Scientist: A lone aspartate sits in a loop beside a largely hydrophobic patch on our target, a RelE/ParE family toxin from a Planctomycetia type II toxin-antitoxin system. The binder is a nanobody, and both chains are numbered sequentially.

The target sequence: MAHTVIVFPQARADVRRNAEWLRRHFSARSADRWNDGIIAAIQTLANSPERCPQADEADDLGIDLRVLLSGRRPQVFRILFTFDAITVNVHRVRHAAQDRLTEDDI

The starting nanobody: QVQLQESGGGLVQAGGSLRLSCAASGNISSILATGWYRQAPGKEREFVASIRSDGRINYADSVKGRFTISRDNAKNTVYLQMNSLKPEDTAVYYCAVIVAPDGSVGFGELYWGQGTQVTVSS

Here is the predicted structure of the unmutated complex.
């Protein structure tokens, strides 16, 4: 059965910040298109979240942190999440070029 | 929108039993699932058991056969019966509810209780 997808406040803020950046530097249309794409990608995690590989920082953080890549250059984002039997918890949505997550980031 | 009140924690010797309760109030018609999670010192919070509004039940492998989740709809209360307790079951146990999405995005929300300490001594 499908998992319930929970998007944490910091992940919501991540999405909002990039959408605002795109709106300012490109257009409202580009920002909306990117935003819709990110939301659709996150929603796919409701099914079979275990398909996604572990993030590079998972071992250092001591949790089963998974990554879904979304978008195409130059707007490739890491959707970083954990899951259990009934939920997917999206912790962050970070540009692929950003530094590795630390405990403070989750 | 949803308020949770947990009870039933305490100190028990290994092999013993405890029953946790989670009473929900407020906008309870939007609850999709109620679950129990636990967090031991120095560890991340982990899933224990859940019961969905459609009756489907899930357990973590570590508690299968020892813990039983149940729901009393008349009291809007979910229970976790914990039998054959082991020292490694020692943790703060949290009740959590998942509520229906409200808005166009379709993402759920988690609400947490304050937690109740369970300590299993050897």
């Amino acid at each position: 059965m499908a998992h319930t997808v929970i998007v944490f406040p910091q992940a919501r803020a991540d999405v909002r910040r990039n959408a605002e950046w795109l709106r300012r530097h490109f257009s409202a249309r580009s920002a909306d298109r990117w935003n819709d794409g990110i939301i659709a990608a996150i929603q796919t995690l409701a099914n079979s979240p275990e398909r996604c590989p572990q993030a590079d920082e998972a071992d250092d953080l001591g949790i089963d942190l998974r990554v879904l890549l979304s978008g195409r250059r130059p707007q490739v984002f890491r959707i970083l999440f954990t899951f259990d039997a009934i939920t997917v918890n999206v912790h962050r949505v970070r540009h692929a070029a950003q530094d590795r997550l630390t405990e403070d980031d989750i | 929108q949803v308020q949770l009140q947990e009870s039933g924690g305490g100190l028990v010797q290994a092999g013993g039993s405890l029953r946790l309760s989670c009473a929900a109030s407020g906008n309870i018609s939007s609850i999709l699932a109620t679950g129990w999670y636990r967090q031991a010192p120095g560890k991340e919070r982990e899933f224990v058991a859940s019961i969905r509004s459609d009756g489907r039940i899930n357990y973590a492998d570590s508690v299968k056969g020892r813990f039983t989740i149940s729901r009393d709809n008349a009291k809007n209360t979910v229970y976790l019966q914990m039998n054959s307790l082991k020292p490694e079951d020692t943790a703060v146990y949290y009740c959590a509810v998942i509520v229906a999405p409200d808005g166009s995005v379709g993402f759920g929300e988690l609400y947490w209780g304050q937690g109740t300490q369970v300590t299993v001594s050897s």

Colleague: That is the target's Asp84, which hydrogen-bonds to the nanobody's framework Tyr37. CDR2 lies against the same loop and the target's N-terminus, while CDR3 reaches its first strand and a helix. All structures and binding effects here are computed predictions, with no experimental measurements behind them.

Scientist: In CDR3, Val105 makes a backbone hydrogen bond to target Gln43, and Leu110 rests on target Ile6. Are valine 105 to threonine and leucine 110 to proline likely to reinforce the interaction?

Colleague: No, it is predicted to stay about the same, so the starting nanobody remains the working design. Both contacts survive, though the binder's Phe47 and Ile98 lose touch with target Ile86.

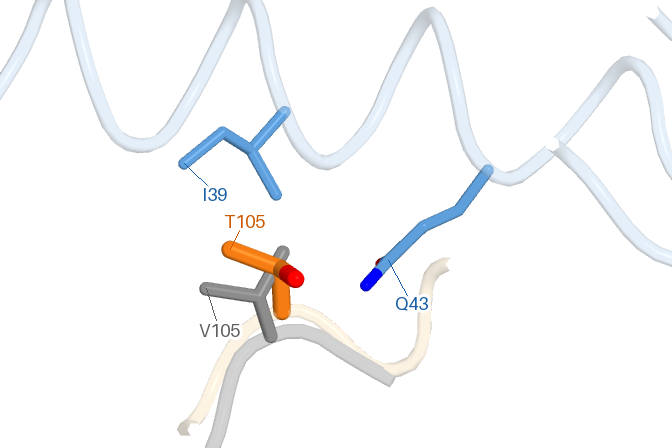
Valine 105 to threonine near Ile39 and Gln43, with the old side chain gray, the new one orange and target residues blue. Throughout, dashed lines are the polar contacts of just the one model drawn; only those that persist from model to model count as bonds in the text.

Scientist: Ser50 in CDR2 sits against target Ile86. What is the net effect of serine 50 to leucine, with leucine 110 to serine beside target Ile6?

Colleague: A large predicted loss, with no reliable placement on the target. Leucine may crowd Ile86, but either mutation could be responsible.

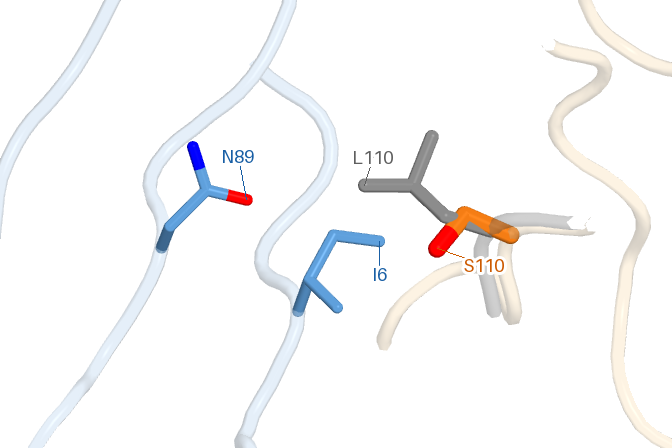
Leucine 110 to serine, overlaid on the earlier pose, near target Ile6 and Asn89.

Scientist: Asn58 in CDR2 touches target Ala85. Does asparagine 58 to aspartate make a weaker binder?

Colleague: No, a stronger one in the prediction, and it becomes the working design. Asp58 still touches Ala85, and the binder's Arg52 gains hydrogen bonds to the backbone of target Ala2 and Ala85. The new negative charge may help position that arginine.

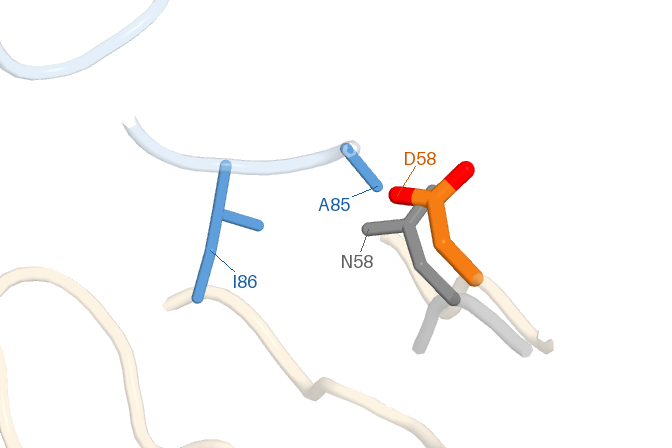
Asparagine 58 to aspartate near target Ala85 and Ile86.

Scientist: Would serine 50 to threonine, against target Ile86, and aspartate 58 to serine, against target Ala85, reinforce the interaction?

Colleague: No, the prediction has it badly undermined, and the binding pose becomes uncertain. An extra methyl group in a snug spot or the missing charge could explain that.

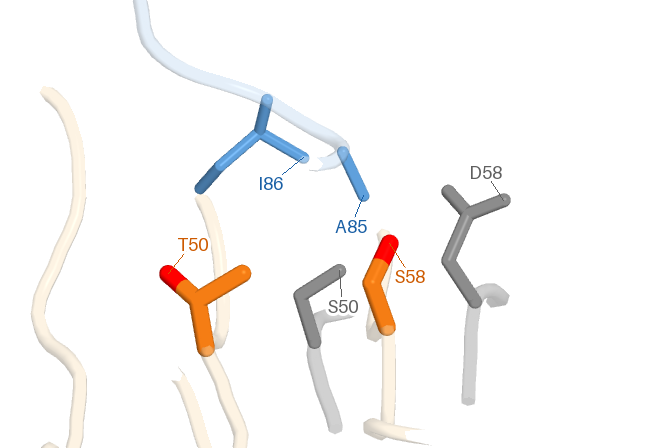
Serine 50 to threonine and aspartate 58 to serine near target Ala85 and Ile86.

Scientist: Arg52 has those backbone bonds, and Ile98 in CDR3 contacts target Thr4, Ile86 and Thr87. What is the net effect of arginine 52 to tyrosine with isoleucine 98 to glutamine?

Colleague: A steep loss in computed binding, with no dependable pose. Tyrosine lacks arginine's multiple hydrogen-bond donors, and glutamine puts a polar group against Ile86. Either could hurt.

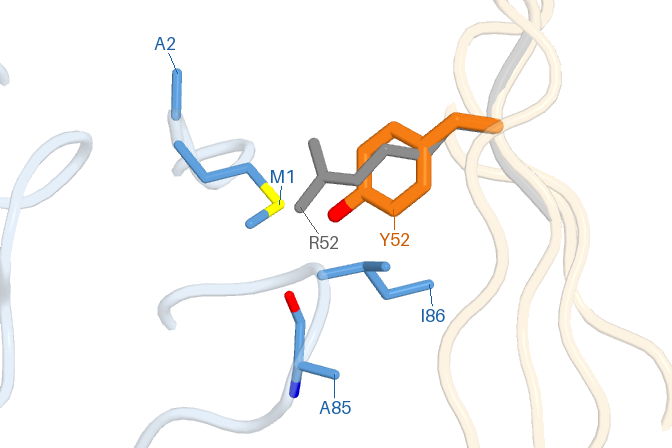
Arginine 52 to tyrosine, overlaid on the earlier pose, near target Met1, Ala2, Ala85 and Ile86.

Scientist: Glu109 in CDR3 only grazes target Ile6. Does glutamate 109 to lysine weaken binding?

Colleague: No, predicted binding is essentially unchanged, and the working design stays. Lysine grazes Ile6 too, so the charge probably points away from the interface.

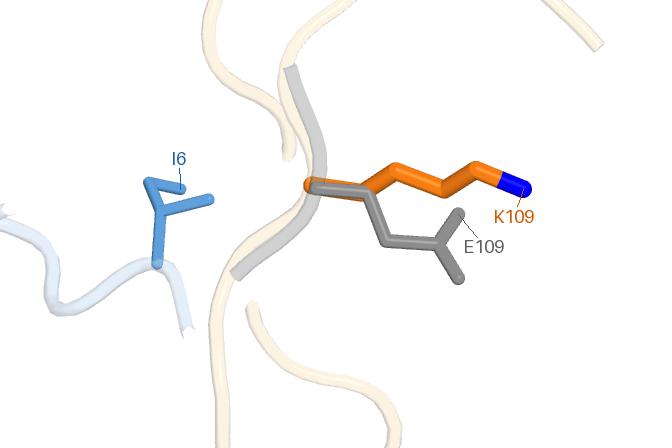
Glutamate 109 to lysine near target Ile6.

Scientist: Gly35 in CDR1 brushes target Ile86. Does glycine 35 to lysine, with leucine 110 to threonine at target Ile6, strengthen the interaction?

Colleague: No, it is expected to be severely undermined, and no convincing complex emerges. A long, charged side chain may not fit where glycine sits, though the threonine could contribute.

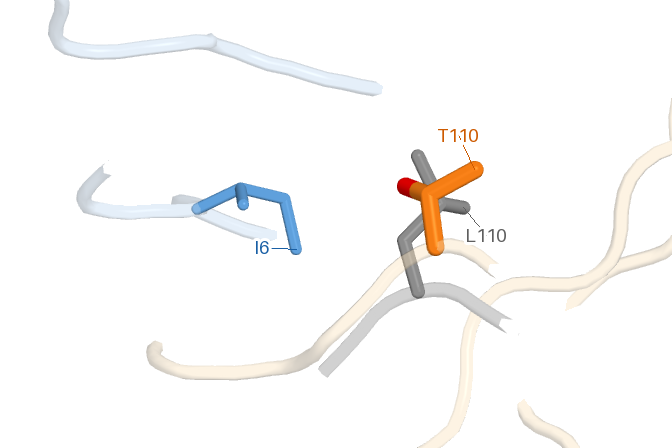
Leucine 110 to threonine near target Ile6.

Scientist: Phe107 in CDR3 nestles among target Val5, Val7, Ile39, Ile42 and Gln43. What does phenylalanine 107 to glutamine do on balance?

Colleague: It brings a large predicted loss by itself, leaving no trustworthy pose. The ring fills a greasy pocket between strand and helix, which a flexible polar amide presumably fills poorly.

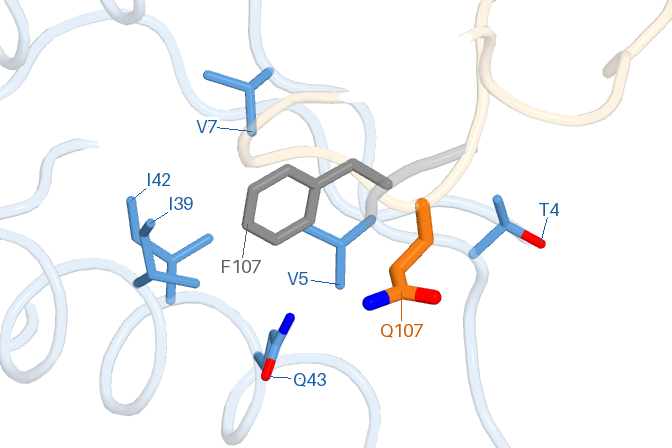
Phenylalanine 107 to glutamine among target Thr4, Val5, Val7, Ile39, Ile42 and Gln43.

Scientist: Ile98 lies on target Thr4, Ile86 and Thr87, while Val105 now just skims target Gln43. Do isoleucine 98 to valine and valine 105 to threonine give a weaker binder?

Colleague: No, a stronger one is predicted, and both mutations join the working design. Val98 keeps those contacts, Thr105 makes no consistent one, and Ala33 in CDR1 now meets target Ile86. The smaller valine may let the surfaces settle closer, but neither mutation can take sole credit.

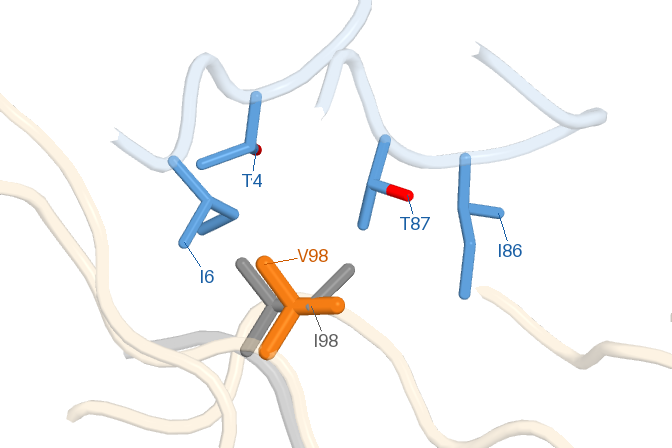
Isoleucine 98 to valine near target Thr4, Ile6, Ile86 and Thr87.

Scientist: Asp58 touches target Ala85, and Gly108 in CDR3 pairs backbone to backbone with target Val5. Would aspartate 58 to asparagine with glycine 108 to aspartate reinforce the interaction?

Colleague: No, the modelled interaction suffers greatly and the pose is unresolved. This undoes an earlier gain, and a side chain at 108 may also obstruct the close approach of the backbones.

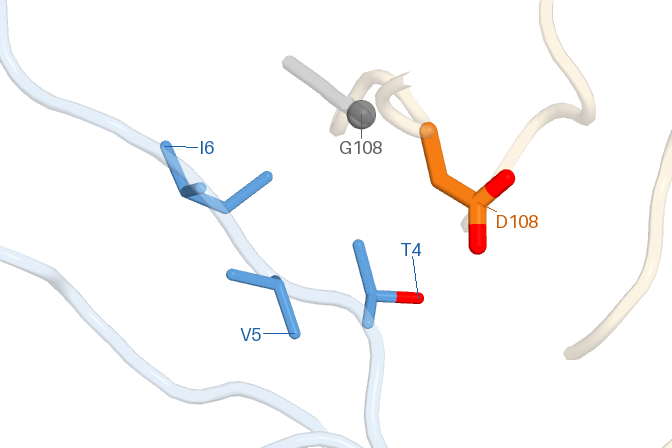
Glycine 108 to aspartate near target Thr4, Val5 and Ile6.

Scientist: Back in the pocket around target Val5 and Ile42, what is the net effect of phenylalanine 107 to histidine?

Colleague: A heavy predicted loss, without a credible pose. Histidine is aromatic but smaller and more polar, so a ring alone seems insufficient.

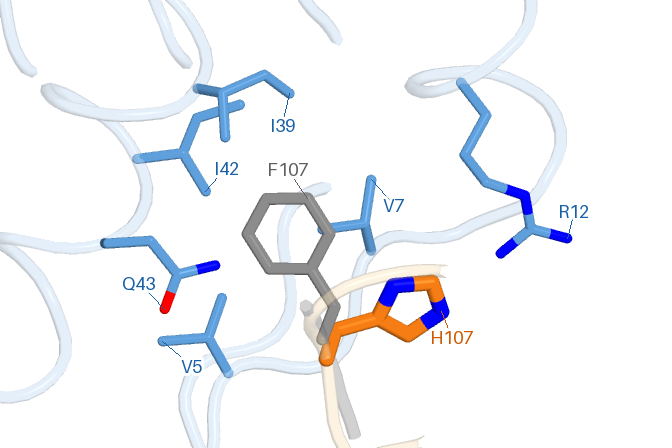
Phenylalanine 107 to histidine near target Val5, Val7, Arg12, Ile39, Ile42 and Gln43.

Scientist: Besides its backbone bonds, Arg52 now leans on target Met1 and Ile86. Val98 touches target Thr4, Ile86 and Thr87. Do arginine 52 to tyrosine and valine 98 to isoleucine weaken binding?

Colleague: Yes, predicted binding is far weaker, with no settled pose. Isoleucine is tolerated at 98 in earlier designs, so suspicion falls mainly on losing the arginine.

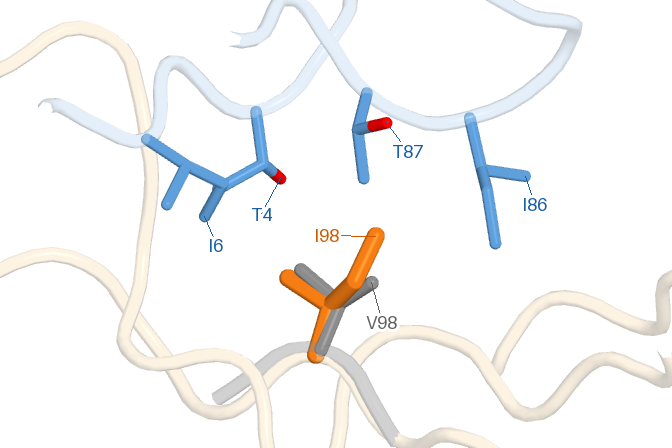
Valine 98 to isoleucine, overlaid on the earlier pose, near target Thr4, Ile6, Ile86 and Thr87.

Scientist: Ser104 in CDR3 has no lasting target contact, and Leu110 rests on target Ile6. Are serine 104 to proline and leucine 110 to serine likely to reinforce the interaction?

Colleague: Yes, the prediction improves, and this becomes the working design. Pro104 grazes target Gln43 and Ser110 only brushes Ile6. The binder's Thr105 gains contact with target Ile39, while Val98 loses target Ile86. Proline may stiffen the loop helpfully, though its effect is not isolated. With serine acceptable at 110 here, the earlier loss more likely comes from leucine at 50.

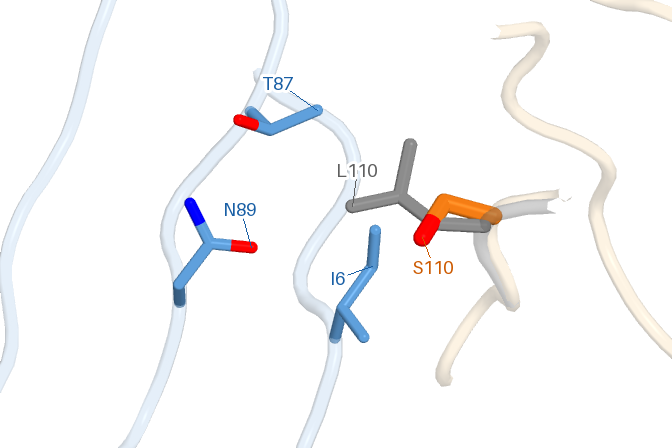
Leucine 110 to serine near target Ile6, Thr87 and Asn89.

Scientist: Thr105 now touches target Ile39 and makes a backbone hydrogen bond to Gln43, while Arg52 still bridges target Ala2 and Ala85. What is the net effect of arginine 52 to tyrosine with threonine 105 to valine?

Colleague: A major computed loss, and the placement is unreliable. Tyrosine at 52 keeps appearing in such losses, which points to the missing hydrogen bonds, but it always has a companion mutation.

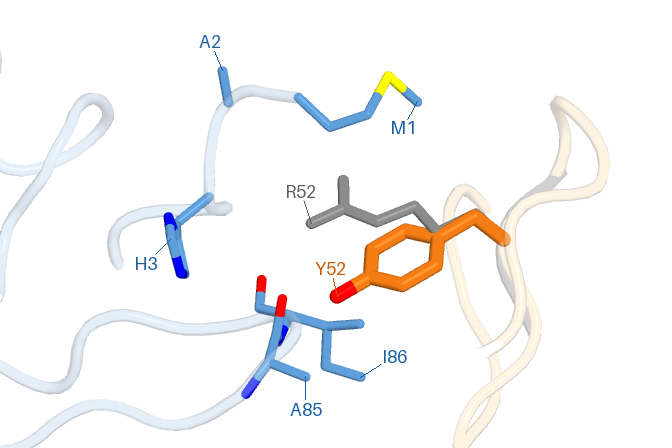
Arginine 52 to tyrosine, overlaid on the earlier pose, near target Met1, Ala2, His3, Ala85 and Ile86.

Scientist: Does serine 50 to asparagine, against target Ile86, with phenylalanine 107 to glutamine, in the hydrophobic pocket, make a weaker binder?

Colleague: Yes, much weaker in the prediction, with no clear pose. Glutamine at 107 does that alone, so we learn little about the asparagine.

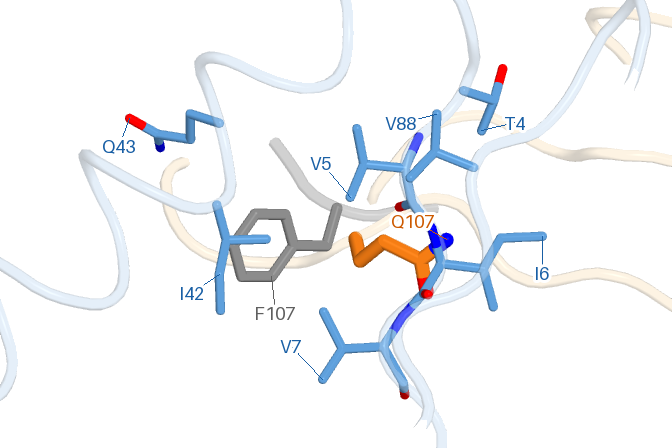
Phenylalanine 107 to glutamine, overlaid on the earlier pose, near target Thr4, Val5, Ile6, Val7, Ile42, Gln43 and Val88.

Scientist: Thr105 meets the target's helix and Gly108 bonds to its Val5. Would threonine 105 to arginine and glycine 108 to tyrosine reinforce the interaction?

Colleague: No, it is predicted to be greatly undermined, and the arrangement is left in doubt. Both add bulk where CDR3 hugs the target, and either could push the loop away.

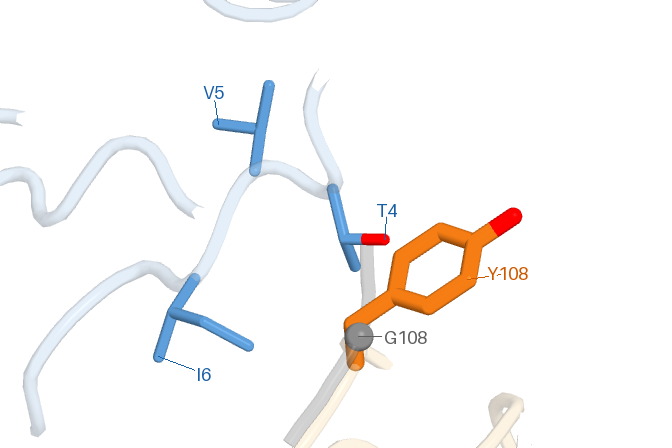
Glycine 108 to tyrosine near target Thr4, Val5 and Ile6.

Scientist: With Thr105 on target Ile39 and Gln43, and Ser110 brushing target Ile6, what is the net effect of threonine 105 to valine and serine 110 to aspartate?

Colleague: A large expected loss, with no firm pose. The old contacts do not readily explain it. A charge beside Ile6 may be unwelcome, or the proline-containing loop may need threonine.

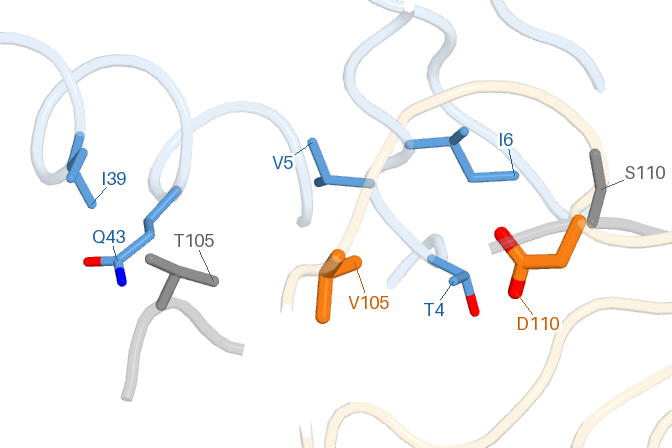
Threonine 105 to valine and serine 110 to aspartate, overlaid on the earlier pose, near target Thr4, Val5, Ile6, Ile39 and Gln43.

Scientist: Glu109 still just grazes target Ile6. Does glutamate 109 to lysine weaken the current working design?

Colleague: No, computed binding is about the same, so glutamate stays. Lysine keeps the light contact, while the binder's Glu44 loses target Ile63 and Thr105 loses target Ile39. Neither contact seems essential.

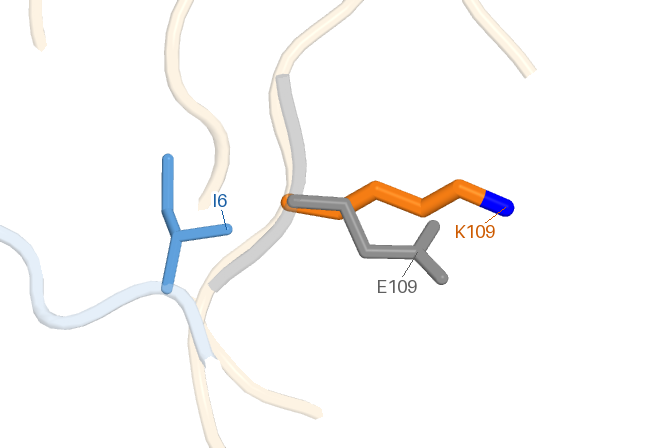
Glutamate 109 to lysine beside target Ile6.

Scientist: Ser50 and Arg52 both touch target Ile86, and the arginine also holds the target's N-terminus and loop together. Would serine 50 to tyrosine with arginine 52 to serine reinforce the interaction?

Colleague: No, predicted binding drops sharply and no reliable pose remains. Tyrosine may be too bulky, and serine is probably too short to bridge target Ala2 and Ala85.

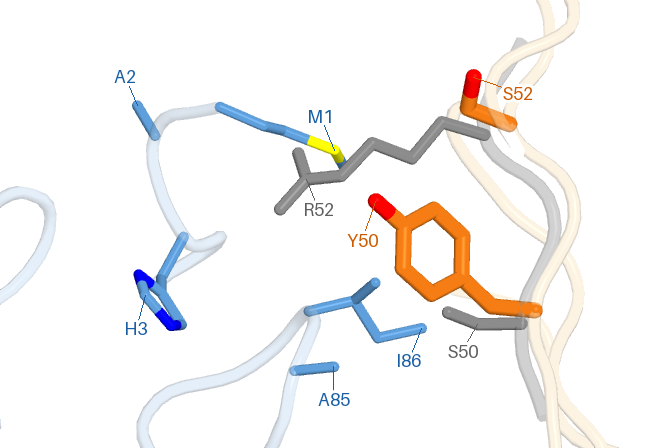
Arginine 52 to serine and serine 50 to tyrosine near target Met1, Ala2, His3, Ala85 and Ile86.

Scientist: Which design comes out best overall?

Colleague: The one carrying Asp58, Val98, Pro104, Thr105 and Ser110. It is predicted to bind far better than the starting nanobody, with a confidently modelled interface.

Its sequence: QVQLQESGGGLVQAGGSLRLSCAASGNISSILATGWYRQAPGKEREFVASIRSDGRIDYADSVKGRFTISRDNAKNTVYLQMNSLKPEDTAVYYCAVVVAPDGPTGFGESYWGQGTQVTVSS

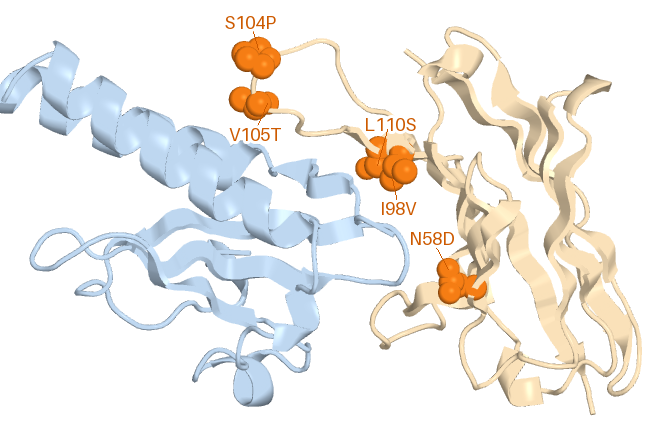
The final complex, with the target pale blue, the binder pale orange and side chains that differ from the start as orange spheres.

Scientist: So what does this target want from a binder?

Colleague: The predictions favor a large hydrophobic ring, Phe107, in the pocket formed by target Val5, Val7, Ile39, Ile42 and Gln43. Polar replacements there give the clearest losses. Next door, they favor Gly108, whose backbone pairs with target Val5.

At the target's loop, they favor Arg52 bonding to the backbone of target Ala2 and Ala85, with Asp58 nearby and small residues at binder positions 35 and 50 facing Ile86. Framework Tyr37 and Phe47 meet target Asp84 throughout the confidently modelled designs, though no variant tests them.

In CDR3, Val98 with Thr105 and Pro104 with Ser110 are favored as pairs, while 109 accepts either charge. The predictions argue against adding bulk at 35, 50 or 108, replacing Arg52, or putting aspartate at 110, although each of those warnings rests on variants with paired mutations.